Q: What is the target, and where does the binder sit?

A: It is a BrnT family toxin from an unclassified Massilia. A nanobody covers a patch of helix, strand and loop that mixes hydrophobic and acidic side chains. All structures here are predicted, and the binding outcomes are computed from them, not measured.

Q: The target sequence is: MLLWDENKRRQNLLSHGVDFALLEQSFGLPMQTEEDKTYAYGEQRLRSICWYYDRAVVVVWTPAGDDARIISSWKANHCETRKYLEEFSFPRSG

The starting nanobody is: QVQLVESGGGLVQPGRSLRLSCAASGYSIRGYNAAWYRQAPGKQRELVASIIGNVFTKYADSVKGRFTISRDNGKNTVYLQMNSLKPEDTAVYYCNVGNTRYWGQGTQVTVSS

Numbering runs sequentially along each chain, without an antibody scheme. The first design combines Y27F, I52F and N99F. Binder Tyr27 touches target Pro91, Ile52 rests on target Thr33 and Trp61, and Asn99 meets target Phe27. Is my colleague right to expect weaker binding?

A: No, predicted binding is far stronger. Binder Phe27 has no steady partner, but Phe52 lies against target Leu46, Trp61 and Pro63, and Phe99 against target Met1, Leu2, Phe27, Asp67 and Ala68. Covering more hydrophobic surface may outweigh the loss of binder Asn33's hydrogen bond, though no edit can be credited alone. This design becomes the baseline.

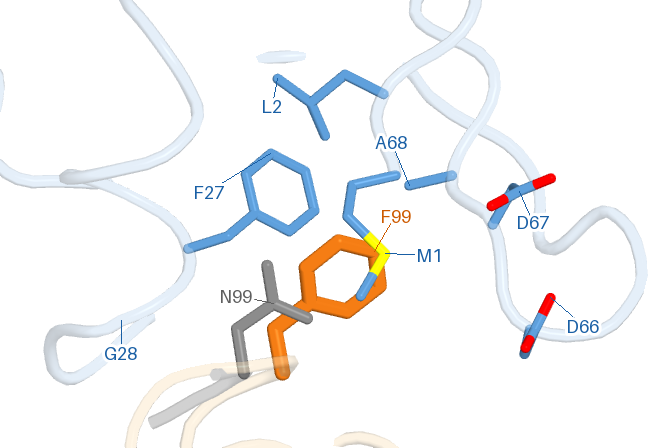
N99F near target Met1, Leu2, Phe27, Asp67 and Ala68, with the old side chain gray, the new one orange and target residues blue. Here and below, any dashes link polar atoms that lie close in one sampled model; the text counts only contacts that most of the models share.

Q: Binder Phe52, in CDR2, spans target Leu46, Trp61 and Pro63. Does F52L improve recognition?

A: No, predicted recognition worsens sharply. Leucine keeps only Trp61, and the pose shifts. The broad ring seems necessary to bridge this patch, so phenylalanine stays.

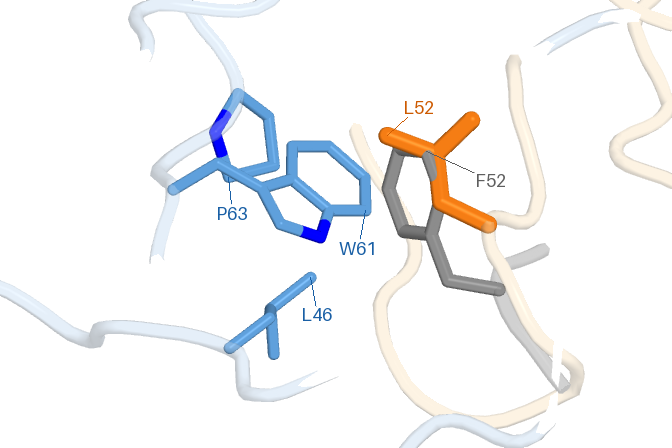
F52L beside target Leu46, Trp61 and Pro63.

Q: Binder Asn33, in CDR1, now only grazes target Phe27, Met31 and Trp61. How does N33W stack up against the baseline?

A: Behind it, in the prediction. Tryptophan reaches target Trp61, but binder Phe52 loses target Pro63 and binder Tyr37 loses target Asp66. Its bulk probably unsettles neighbouring contacts.

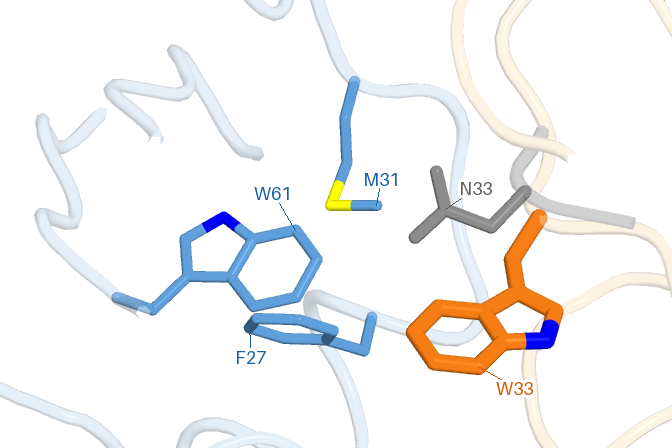
N33W beside target Phe27, Met31 and Trp61.

Q: Binder Phe56, in CDR2, lies against target Glu35 and Leu46. Rate F56V: helps, hurts or neutral?

A: It is predicted to help. Valine keeps Leu46 and leaves Glu35, while binder Lys58 gains a hydrogen bond to target Gln44. A compact side chain may cover the leucine without crowding the acid. Val56 joins the baseline.

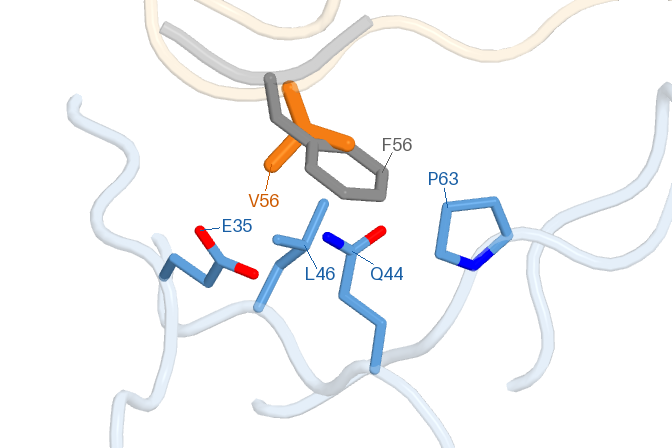
F56V among target Glu35, Gln44, Leu46 and Pro63.

Q: Binder Phe27, in CDR1, has no lasting target contact. With F27V, should we expect improvement?

A: No, expect no meaningful change. Valine finds no partner either, suggesting this position lies outside the interface. The baseline keeps phenylalanine.

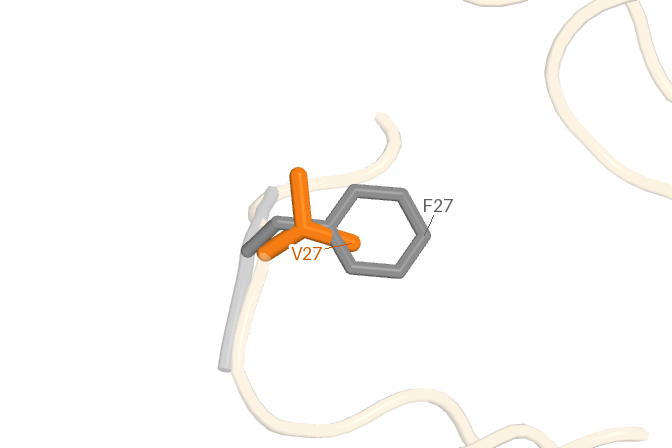
F27V, with no target residue close enough to draw.

Q: Binder Gly31, in CDR1, shares a backbone hydrogen bond with target Met31. Is G31N harmful or helpful to the complex?

A: Very harmful, by prediction. Asparagine keeps that bond, adds a hydrogen bond to target Glu87 and touches Phe88, so the contacts do not explain the decline. Perhaps the loop needs glycine's backbone freedom.

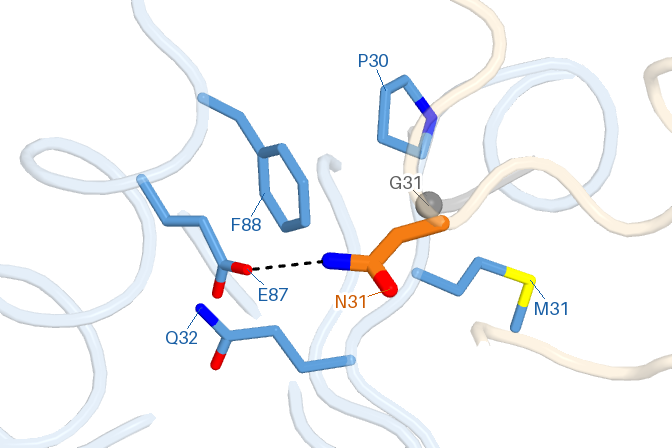
G31N near target Met31, Glu87 and Phe88.

Q: G31L puts a hydrophobic side chain on that same link to target Met31. Does it bind more poorly than the baseline, as my colleague thinks?

A: Yes, modelled binding is far poorer. The backbone bond survives, and leucine leans on target Glu87. Since polar and nonpolar replacements both suffer, losing glycine itself looks like the cost.

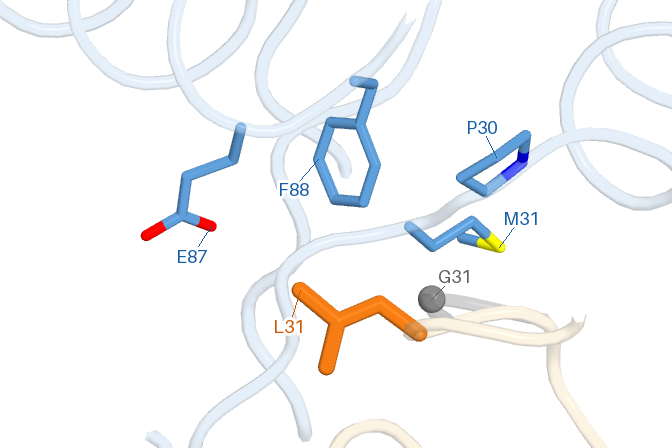
G31L near target Met31, Glu87 and Phe88.

Q: Binder Gly98, in CDR3, just brushes target Phe27 and Gly28. Does G98Y improve recognition?

A: No, computed recognition is much worse. Tyrosine hydrogen-bonds to the backbone of target Gly65 and touches Asp66, but binder Tyr32 and Arg101 both lose target Gly28. A side chain here may disturb how the loops settle around that residue.

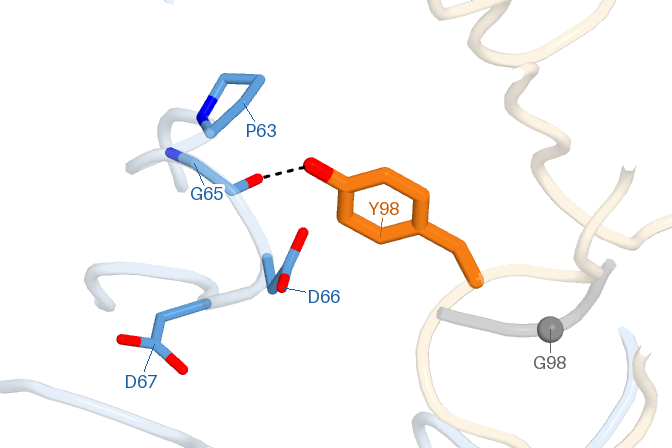
G98Y near target Gly65, Asp66 and Asp67, with the old binder laid onto the new pose.

Q: Binder Arg30, in CDR1, sits at the edge of target Pro30, Glu87 and Phe88. How does R30M compare with the baseline?

A: It is predicted to fall behind, although methionine settles against Phe88. Arginine forms a salt bridge with Glu87 in the starting design, so its charge may still matter at longer range.

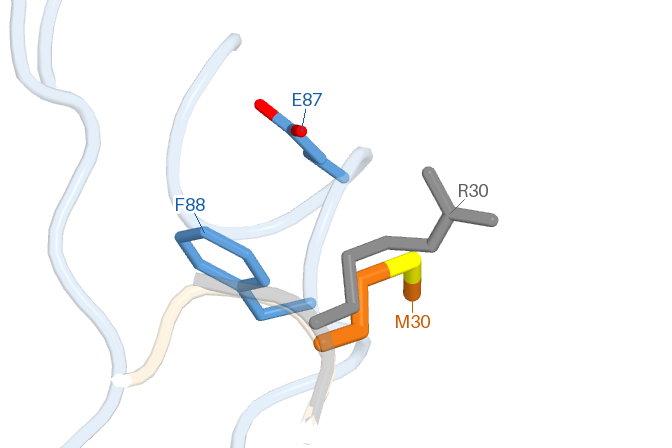
R30M beside target Glu87 and Phe88.

Q: Take G31P, N33Y and F99Y together. Binder Gly31 bonds to target Met31, Asn33 skims target Phe27, Met31 and Trp61, and Phe99 covers target Met1, Leu2, Phe27 and Ala68. Does the set help, hurt or do neither?

A: It hurts predicted binding badly, and no reliable pose emerges. Proline restricts the backbone and lacks an amide hydrogen, which could spoil the Met31 pairing, but the blame cannot be apportioned.

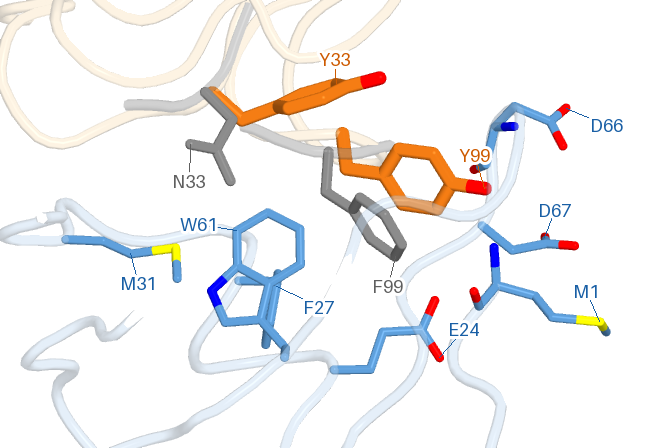
F99Y and N33Y near target Phe27, Met31 and Trp61, with the variant laid onto the baseline's pose.

Q: G31R places a long, positive side chain at the binder's backbone link to target Met31. Should we expect improvement?

A: No, expect a steep decline. The binder cannot be placed with confidence, so there are no contacts to interpret. The result fits a preference for glycine, despite target Glu87 nearby.

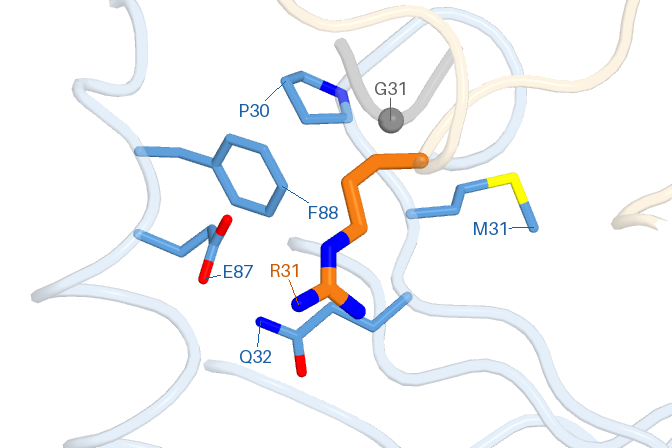
G31R near target Met31, Glu87 and Phe88.

Q: Binder Gly98 makes only glancing contact with target Phe27 and Gly28. Is G98D harmful or helpful?

A: Strongly harmful in the model. Aspartate hardly engages either residue. Some contacts appear elsewhere, but binder Tyr32 loses target Gly28, Leu47 loses target Asp66, and Phe52 loses target Leu46. Even a short side chain seems to disturb the fit.

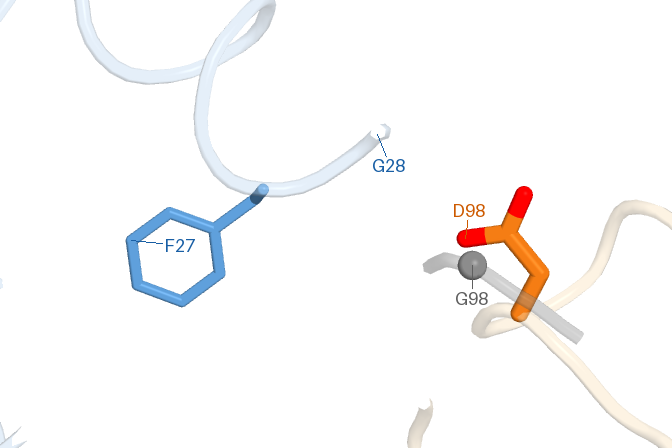
G98D beside target Phe27 and Gly28.

Q: Binder Arg101, in CDR3, rests on target Gly28 and hydrogen-bonds to its backbone. Is my colleague right that R101K binds more poorly?

A: No, predicted binding is comparable. Lysine preserves both interactions, so either long, positive donor appears adequate. The baseline retains arginine.

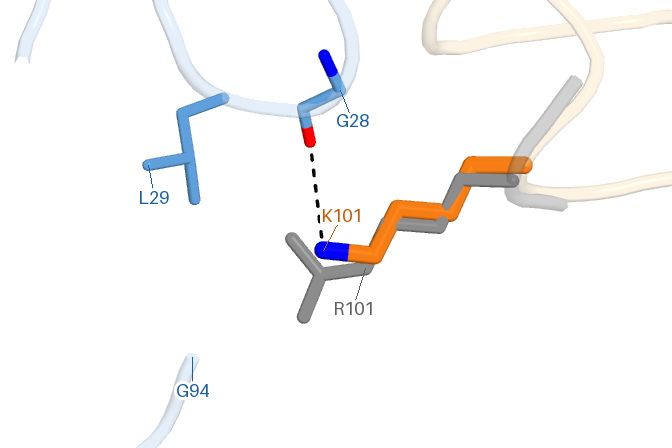
R101K near target Gly28, Leu29 and Gly94.

Q: Binder Thr100, also in CDR3, has no consistent partner. Does T100K improve recognition?

A: Yes, predicted recognition improves. Lysine forms salt bridges with target Asp66 and Asp67, lies along Asp66 and hydrogen-bonds to its backbone. Matching this acidic loop probably outweighs binder Lys58 losing target Gln44 and Phe99 losing target Met1. Lys100 enters the baseline.

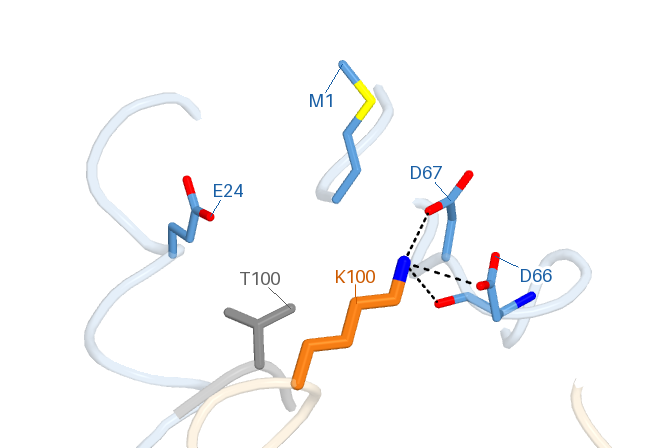
T100K near target Asp66 and Asp67.

Q: Now combine G31N, Y32Q and G98M. Binder Gly31 pairs with target Met31, Tyr32 covers target Gly28, Leu29 and Pro30, and Gly98 skirts target Phe27 and Gly28. How does this design stack up?

A: Far behind the baseline, as modelled. Asn31 bonds to target Glu87, but the Met31 pairing disappears. Gln32 keeps only target Pro30, while Met98 takes over the stretch that tyrosine covered. G31N is predicted to be costly alone, so the other edits' shares are unclear.

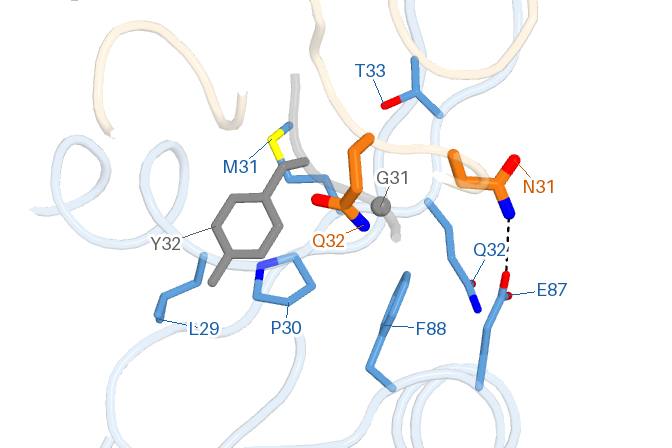
Y32Q and G31N near target Leu29, Pro30, Met31 and Glu87.

Q: Back at binder Gly31 and its backbone bond to target Met31, rate G31H: helps, hurts or neutral?

A: It hurts in the prediction, though less severely than the other replacements there. Histidine keeps the bond, touches target Pro30 and Gln32, and hydrogen-bonds to Glu87. These additions may partly offset losing glycine's flexibility.

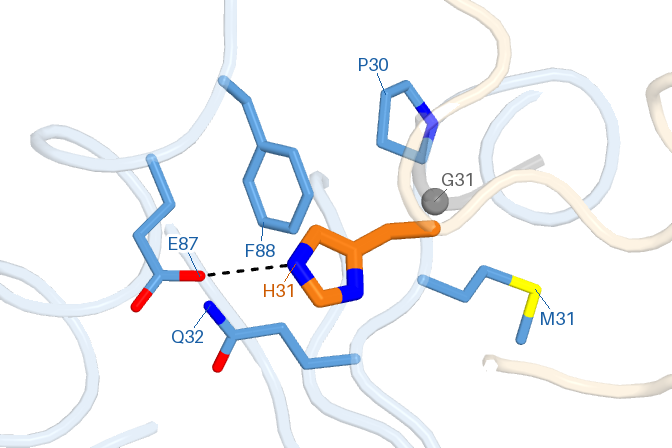
G31H near target Pro30, Met31, Gln32 and Glu87.

Q: Binder Gly98 still only brushes target Phe27 and Gly28. With Lys100 present, should we expect G98D to improve binding?

A: No, expect a large decline again. Aspartate remains marginal, and despite gains elsewhere, binder Tyr32 loses target Gly28 and Leu47 loses target Asp66. Tyr32 gives up Gly28 with every single replacement tried at position 98, suggesting that glycine leaves room for that packing.

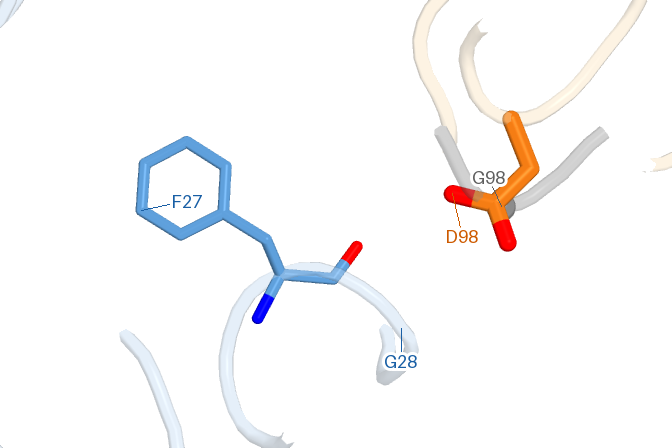
G98D beside target Phe27 and Gly28.

Q: Which design is best overall?

A: The one carrying Y27F, I52F, F56V, N99F and T100K. It has a confidently modelled interface and is predicted to bind far better than the start.

Its sequence is: QVQLVESGGGLVQPGRSLRLSCAASGFSIRGYNAAWYRQAPGKQRELVASIFGNVVTKYADSVKGRFTISRDNGKNTVYLQMNSLKPEDTAVYYCNVGFKRYWGQGTQVTVSS

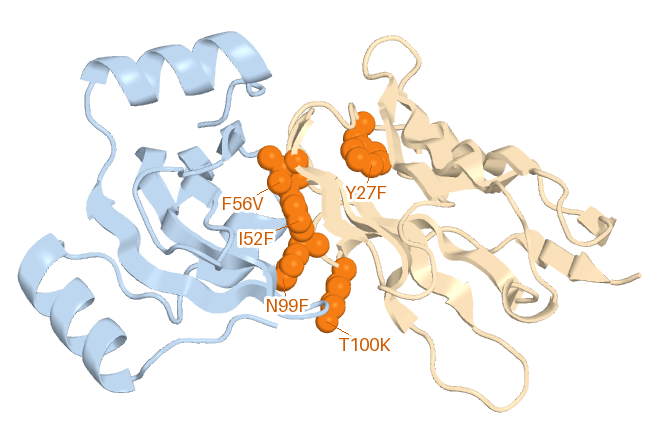
The final complex, with the target pale blue, the binder pale orange and side chains that differ from the start as orange spheres.

Q: What does this target want from a binder?

A: The predictions favor an aromatic ring at binder position 52 across target Leu46, Trp61 and Pro63, a compact hydrophobic residue at 56, and a positive side chain at 100 facing target Asp66 and Asp67. Binder Phe99 covers target Phe27 and Ala68, though its contribution is never isolated. Framework Tyr37 and Leu47 flank target Asp66.

Around target Gly28 to Met31, the preferred design pairs backbones through binder Gly31, packs with Tyr32, and donates a hydrogen bond from arginine or lysine at 101. Binder position 30 prefers arginine to methionine, while 27 accepts phenylalanine or valine.

The predictions argue against shrinking binder Phe52, putting tryptophan at 33, or replacing Gly31 or Gly98, even when the new side chain makes contacts of its own.